# Designing a minibinder against a BP74 N-terminal domain

A binder at this site faced a mixed chemical problem: it had to cover greasy side chains while satisfying nearby acids and backbone groups that would otherwise bond to water. The target was the BP74 N-terminal domain-containing protein from Saprospirales, and the binder had 71 residues. All structures and effects came from computational prediction of the complex, and none was measured in a laboratory.

Target sequence: MKSFYFFTLIGLLLTAGACKEESNDPNCSLEIPADARFFEFAHQGSDYTFIAWTRDSTVLSHVEAQLALPEAERVQHINGQILEQPEGCDLNTGWSWYFNPEDWDLADLSIELCDGNPQYVEDHLEDYLDIDRYCPWSSYVSREISQPQ

Starting binder: GEPDKTIEFRERRKGHDFYVTIEIYADGDATVTIYNEDTGDEYVARARASSPKITRVVVFIPKSLLKDKDD

Predicted starting complex, target first:
Amino acid sequence: MKSFYFFTLIGLLLTAGACKEESNDPNCSLEIPADARFFEFAHQGSDYTFIAWTRDSTVLSHVEAQLALPEAERVQHINGQILEQPEGCDLNTGWSWYFNPEDWDLADLSIELCDGNPQYVEDHLEDYLDIDRYCPWSSYVSREISQPQ
Amino acid sequence: GEPDKTIEFRERRKGHDFYVTIEIYADGDATVTIYNEDTGDEYVARARASSPKITRVVVFIPKSLLKDKDD
């Protein structure tokens, strides 16, 4: 199956008025759906990790397929739009950026323009926000985690 | 040398038709060519395929190819 993405800016942030907001930090302006699932990504060749979350069932199925493999066989990397974390939010612990939960997926191939290790992105964040895409070739999903807090 | 695999497809974005060619070599290195069929502009980028099984490719269109030219 091939997935090809050409993205337009789409309103996001789903608020399910009936769902209780789980673990929302009163200092964080982002609304996190109760059914959001969080995943840690590792970066081959370094100790860097980072976090992404989603409620998109297609993306979740792709992530679950990778997690079902031995870690050494998880060859798909994350590719998506990144945003600056708002002040007071800690959705991607240790970094000032995070993946848009409505605009990332796993990929077998991405162009080099959006590649980079997490620290390089942190040090050059404006460049990656301008590109509007981050696709760390060496990344892979390591585990499902609870929402950070 | 010659690529081991070539993937070609069209995509439409912001009113432009793009032709994308991905040439993947035996070592996993790849070249992606994104051609704007409306403007004639072309972007060539390096890429890497992490395995011989390619099930999902995500190629975003660089902003330089998305300029809304006055035709």
């Amino acid at each position: 199956m091939k997935s090809f993405y050409f993205f337009t800016l789409i309103g996001l942030l789903l608020t399910a008025g009936a769902c209780k907001e789980e673990s929302n930090d009163p200092n964080c302006s982002l609304e996190i759906p109760a059914d959001a699932r969080f995943f840690e990504f590792a970066h081959q060749g370094s100790d860097y990790t980072f976090i992404a979350w989603t409620r998109d069932s297609t993306v979740l199925s792709h992530v679950e397929a990778q997690l079902a493999l031995p870690e050494a066989e998880r060859v798909q990397h994350i590719n998506g739009q990144i945003l600056e974390q708002p002040e007071g939010c800690d959705l991607n612990t240790g970094w000032s950026w995070y993946f848009n939960p409505e605009d990332w997926d796993l990929a077998d191939l991405s162009i080099e323009l959006c590649d980079g290790n997490p620290q390089y992105v942190e040090d050059h964040l404006e460049d990656y926000l301008d590109i509007d895409r981050y696709c760390p070739w060496s990344s892979y999903v390591s585990r499902e985690i609870s929402q950070p807090q | 040398g010659e690529p081991d695999k070539t993937i070609e497809f069209r995509e439409r974005r912001k009113g432009h038709d793009f032709y994308v060619t991905i040439e993947i070599y035996a070592d996993g290195d790849a070249t992606v060519t994104i051609y704007n069929e409306d403007t004639g502009d072309e972007y060539v980028a390096r890429a890497r395929a992490s395995s011989p099984k390619i099930t999902r490719v995500v190629v975003f269109i660089p902003k330089s190819l998305l300029k809304d030219k006055d035709d």

Each trial mutated the incumbent, the best binder so far, and was compared with it.

## Trial 1

R46P replaced a strand arginine that formed a salt bridge with target Glu112, and S50T a loop serine bonded to the backbone of target Val75 and Asp108. The predicted gain was large, and this design became the incumbent. Pro46 gave up the salt bridge but kept the backbone hydrogen bond, while Thr50 additionally reached target His77 and Trp137. Proline's rigidity or threonine's extra methyl may have helped.

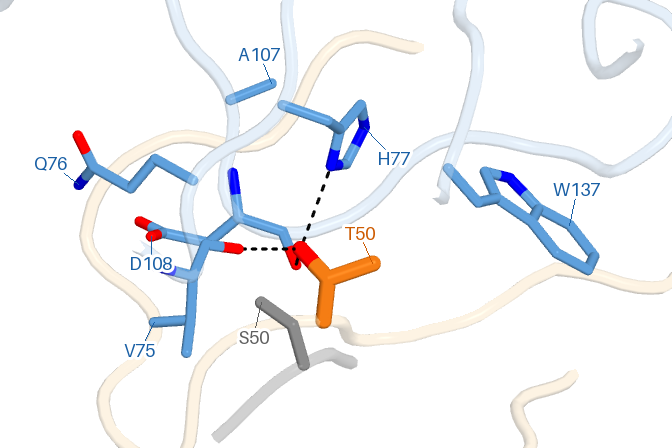
S50T beside target Val75, His77, Asp108 and Trp137, with the old side chain gray, the new one orange and target residues blue. These views use one predicted model apiece and draw its polar contacts as dashes; only those that persist from model to model count as bonds in the text.

## Trial 2

E8D altered a strand residue without steady target contact, A47L a strand alanine against target Leu109 and Ile111, and R56M a loop arginine hydrogen-bonded to target His62, Gln76, Leu106 and Asp108. Predicted binding was much weaker. No reliable placement emerged, so explanations were tentative: leucine may have crowded the interface, and methionine lacks arginine's side-chain donors.

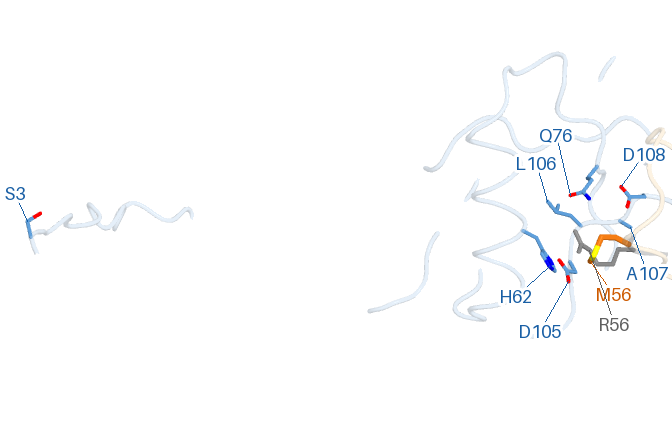
R56M near target His62, Gln76, Leu106 and Asp108.

## Trial 3

F9M changed a strand residue touching target Phe4, S51K a loop serine hydrogen-bonded to target Val75 and Asp108, and V59Y a loop valine against target Ile111. A large predicted loss followed. Met9 held no steady contact, Lys51 touched both partners without those bonds, and Tyr59 only grazed Ile111. Any of these could have contributed.

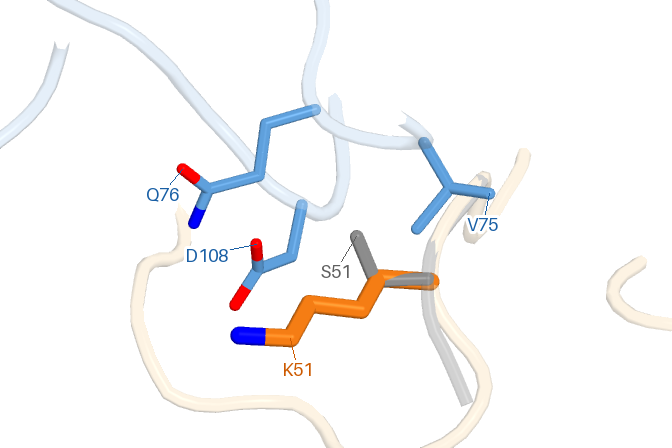
S51K near target Val75, Gln76 and Asp108.

## Trial 4

F9I and S51R again replaced the binder's contact with target Phe4 and its serine bonded to target Val75 and Asp108. The predicted effect was negative. Arg51 formed a salt bridge with Asp108, but Ile9 lost Phe4, and binder Val58 lost a backbone bond to target Leu109. The new charge pair apparently did not compensate.

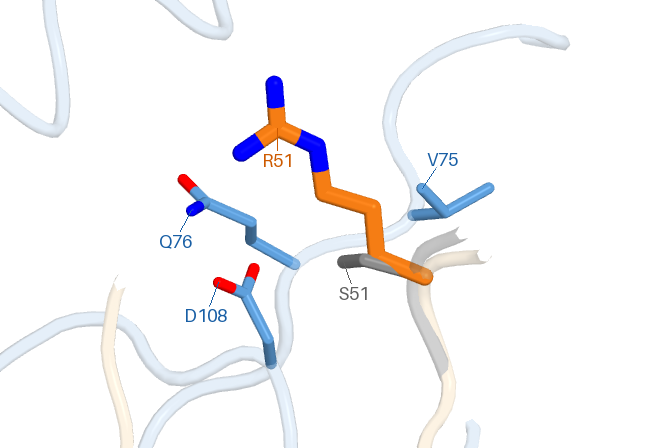
S51R near target Val75, Gln76 and Asp108.

## Trial 5

F9I and S51R, at the positions touching target Phe4, Val75 and Asp108, were joined by D38T in a loop without steady target contact. This too was computed to be unfavorable. The contact changes matched trial 4, suggesting that Thr38 mattered little.

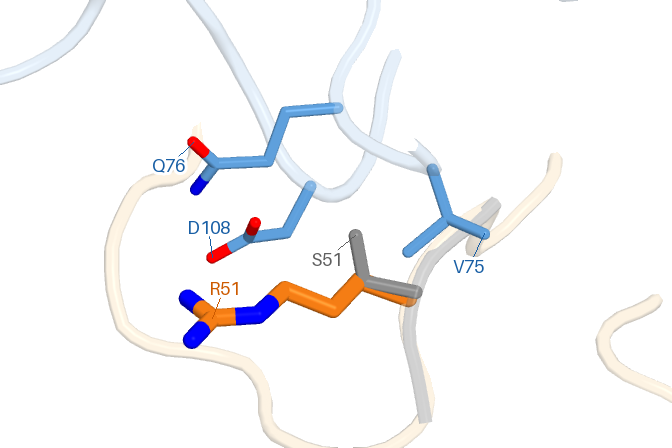
S51R with target Val75, Gln76 and Asp108.

## Trial 6

E8R reversed a charge outside the interface, and I22M replaced a strand residue resting against target Leu109. Predicted binding was essentially unchanged, and the incumbent stayed. Met22, also hydrophobic, kept that contact, although binder residues 57, 58 and 60 each lost an interaction.

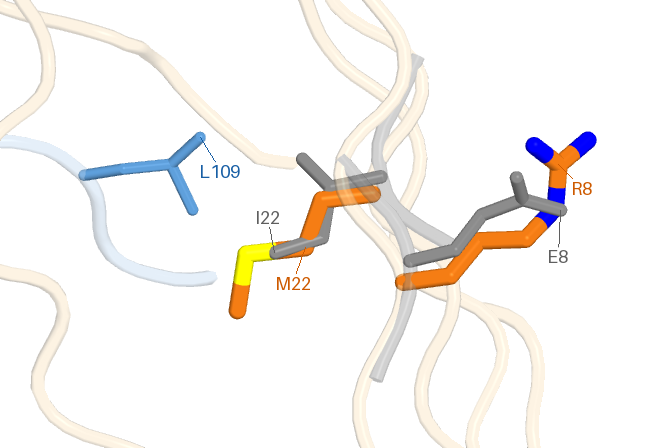
I22M and E8R, with target Leu109.

## Trial 7

P46E changed the proline beside target Glu112, R56H the arginine bonded to target His62, Gln76, Leu106 and Asp108, and F60Y a loop phenylalanine among target Ile111, Leu113, Cys114, Ile131 and Arg133. The predicted loss was large. His56 kept its backbone bonds to Asp108 but lost the other hydrogen bonds, and Tyr60 touched only Arg133. Histidine was probably too short, and tyrosine's hydroxyl may have suited the greasy patch poorly. Glu46 also put like charges together.

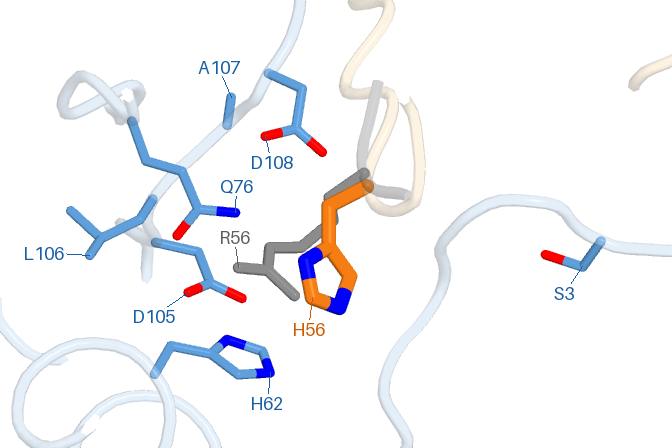
R56H near target His62, Gln76, Leu106 and Asp108.

## Trial 8

Three loop residues changed: S51A at the serine bonded to target Val75 and Asp108, I54V against Asp108, and V59P against target Ile111. Predicted binding was stronger, and all three were carried forward. Ala51 made a backbone-to-backbone bond with Asp108, Val54 also touched target Leu109, and Pro59 had no steady contact. Smaller side chains and a stiffer backbone may have seated the loop better.

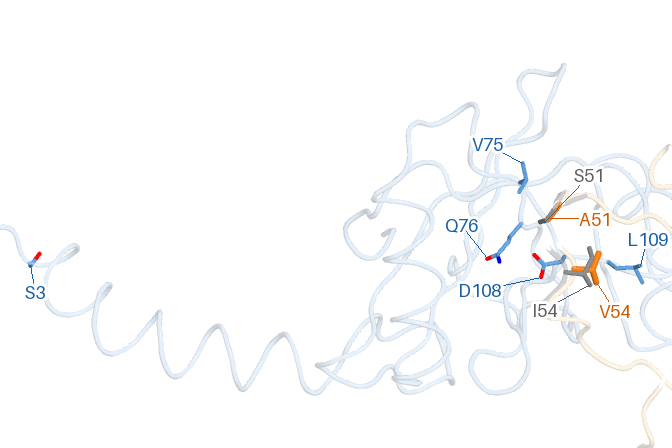
S51A and I54V near target Val75, Asp108 and Leu109.

## Trial 9

Y35F in a strand, with D38T and D71Q in loops, changed residues without steady target contacts. The predicted effect was neutral, leaving the incumbent in place. The replacements likewise stayed out of the interface.

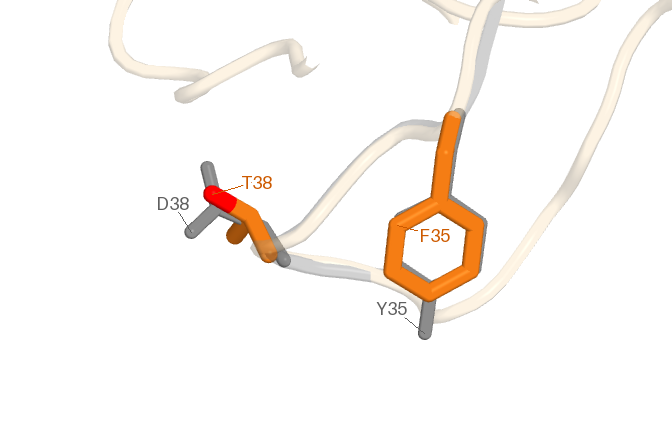
Y35F and D38T, with no target residue near enough to draw.

## Trial 10

V32L and A49H enlarged strand residues touching target Ile111 and Leu109, respectively, and V58Y a loop residue against target Asn79. The combination was computed to be strongly unfavorable. The binder's position became uncertain, leaving no contacts to interpret, though crowding was plausible.

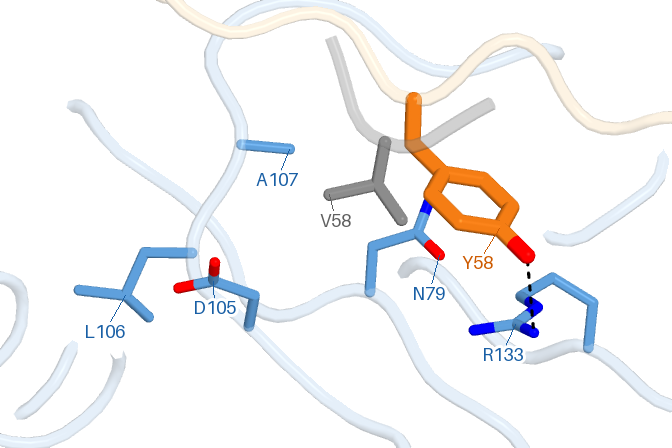
V58Y near target Asn79, Ala107 and Arg133.

## Trial 11

A47V enlarged the alanine against target Leu109 and Ile111, and V58I the valine against target Asn79. Predicted binding was far weaker. Again no dependable arrangement was found. Every enlargement at either position had accompanied a large loss, suggesting that at least one had little spare room.

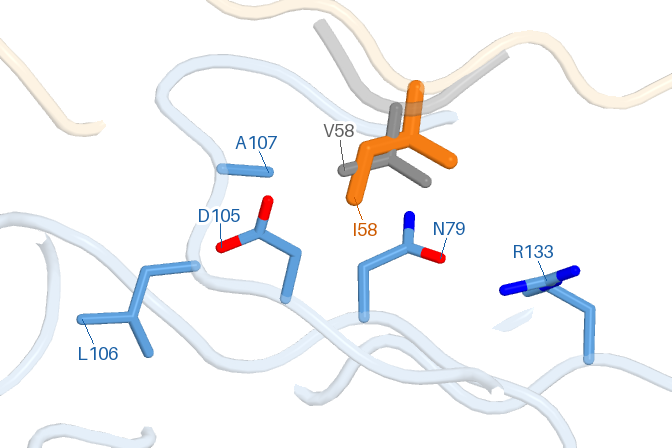
V58I near target Asn79, Ala107 and Arg133.

## Trial 12

Y43N replaced a strand tyrosine grazing target Leu113, A45K a strand alanine against target Ile111, and R56M the arginine anchored around target His62 and Gln76. The predicted effect was strongly negative. The binder shifted, and none of the new residues held a steady contact. Placing a charge against Ile111 or removing arginine's bonds could have displaced it.

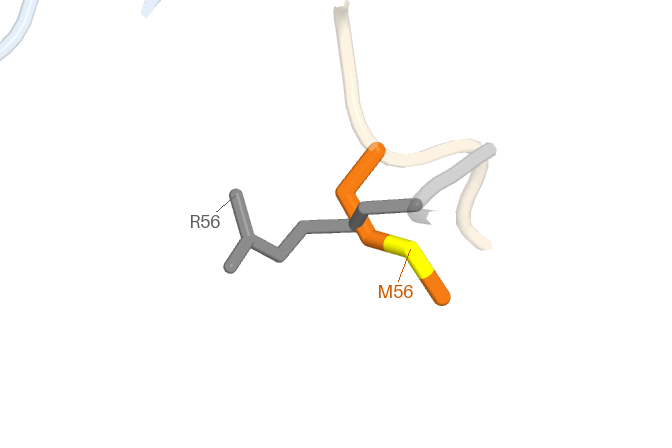
R56M with the earlier binder superimposed on this trial's pose, and no target residue near enough to draw.

## Trial 13

V32E changed the valine against target Ile111, R48K a strand arginine touching target Trp137 and backbone-bonded to target Ser110, and T50I the threonine contacting target Val75, His77, Asp108 and Trp137. The result was a predicted gain and a new incumbent. Glu32 and Lys48 kept their predecessors' contacts. Ile50 lost threonine's side-chain hydrogen bonds but still lay against both rings, and binder Pro52 reached Val75. These contacts did not clearly explain the gain.

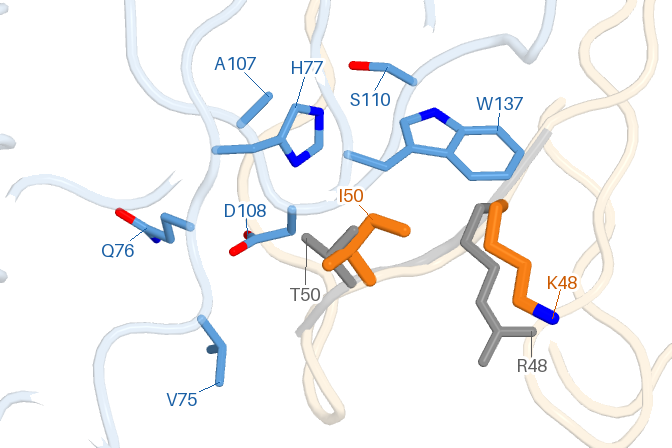
T50I and R48K near target His77, Asp108, Ser110 and Trp137.

## Trial 14

K48R and I50T reverted two residues touching target Trp137, while S64A changed a loop residue without steady contact. Predicted binding held level, so the incumbent remained. Thr50 recovered its hydrogen bonds without evident benefit, hinting that Glu32 underlay the previous gain.

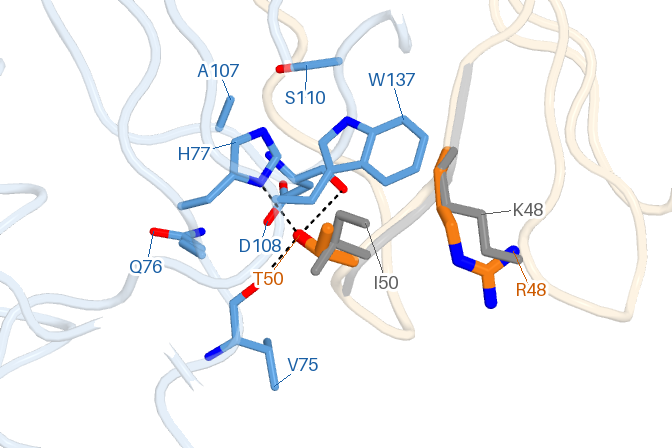
I50T and K48R near target His77, Ser110 and Trp137.

## Trial 15

The same reversions beside target Trp137, K48R and I50T, came with L66F at a noncontacting loop position. There was no appreciable predicted change, and the incumbent stood. Phe66 found no partner, and the reverted residues behaved as before.

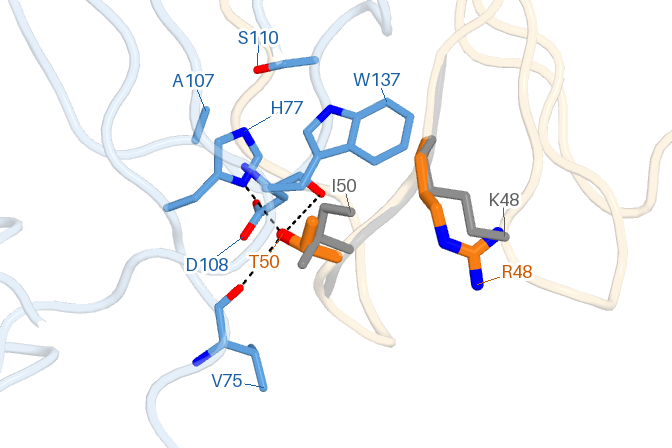
I50T and K48R beside target Val75, His77 and Trp137.

## Trial 16

K48R and I50T, again at the Trp137 contact on the target, accompanied Y35F outside the interface. The predicted effect was neutral once more. Binder Ala51 lost its backbone bond to target Asp108, and binder Pro52 left target Val75, apparently at little cost.

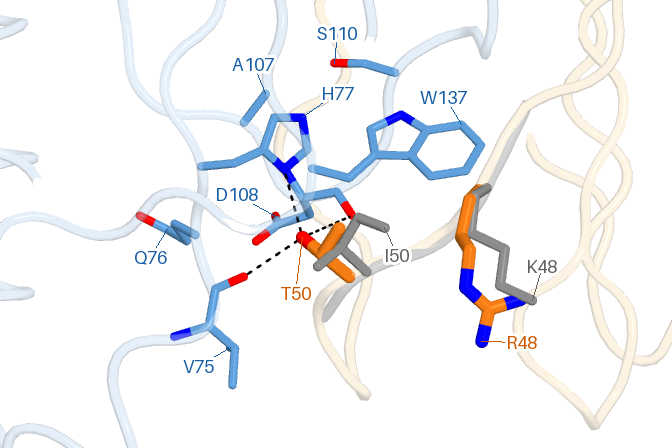
I50T and K48R with target His77, Asp108 and Trp137.

## What the predictions favored

The best design came from trial 13. It carried V32E, R46P, R48K, S50I, S51A, I54V and V59P, and its confidently modelled interface represented a large predicted gain over the start.

Final binder: GEPDKTIEFRERRKGHDFYVTIEIYADGDATETIYNEDTGDEYVAPAKAIAPKVTRVVPFIPKSLLKDKDD

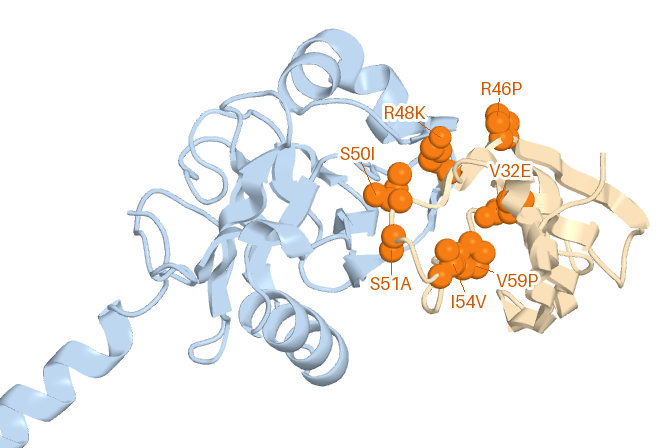
The final complex, with the target pale blue, the binder pale orange and side chains differing from the start as orange spheres.

The predictions favored a binder that hydrogen-bonded to target Asp108, Ser110 and Glu112 through its backbone while covering target Leu109 and Ile111, largely with nonpolar side chains. Because mutations came in groups, individual preferences remained inferences.

On the binder, the favored pattern was Arg56 for its hydrogen-bond network, Phe60 for the hydrophobic patch, and compact residues at 45, 47, 49, 51, 54 and 58. Proline suited 46 and 59, and glutamate suited 32. Position 48 accepted lysine or arginine, and 50 accepted either β-branched residue tried, threonine or isoleucine.

The changes to avoid were added bulk at 47 and 58, long cations at 45 and 51, and replacement of Phe9, Arg56 or Phe60. Close fit and backbone pairing appeared to count for more than salt bridges.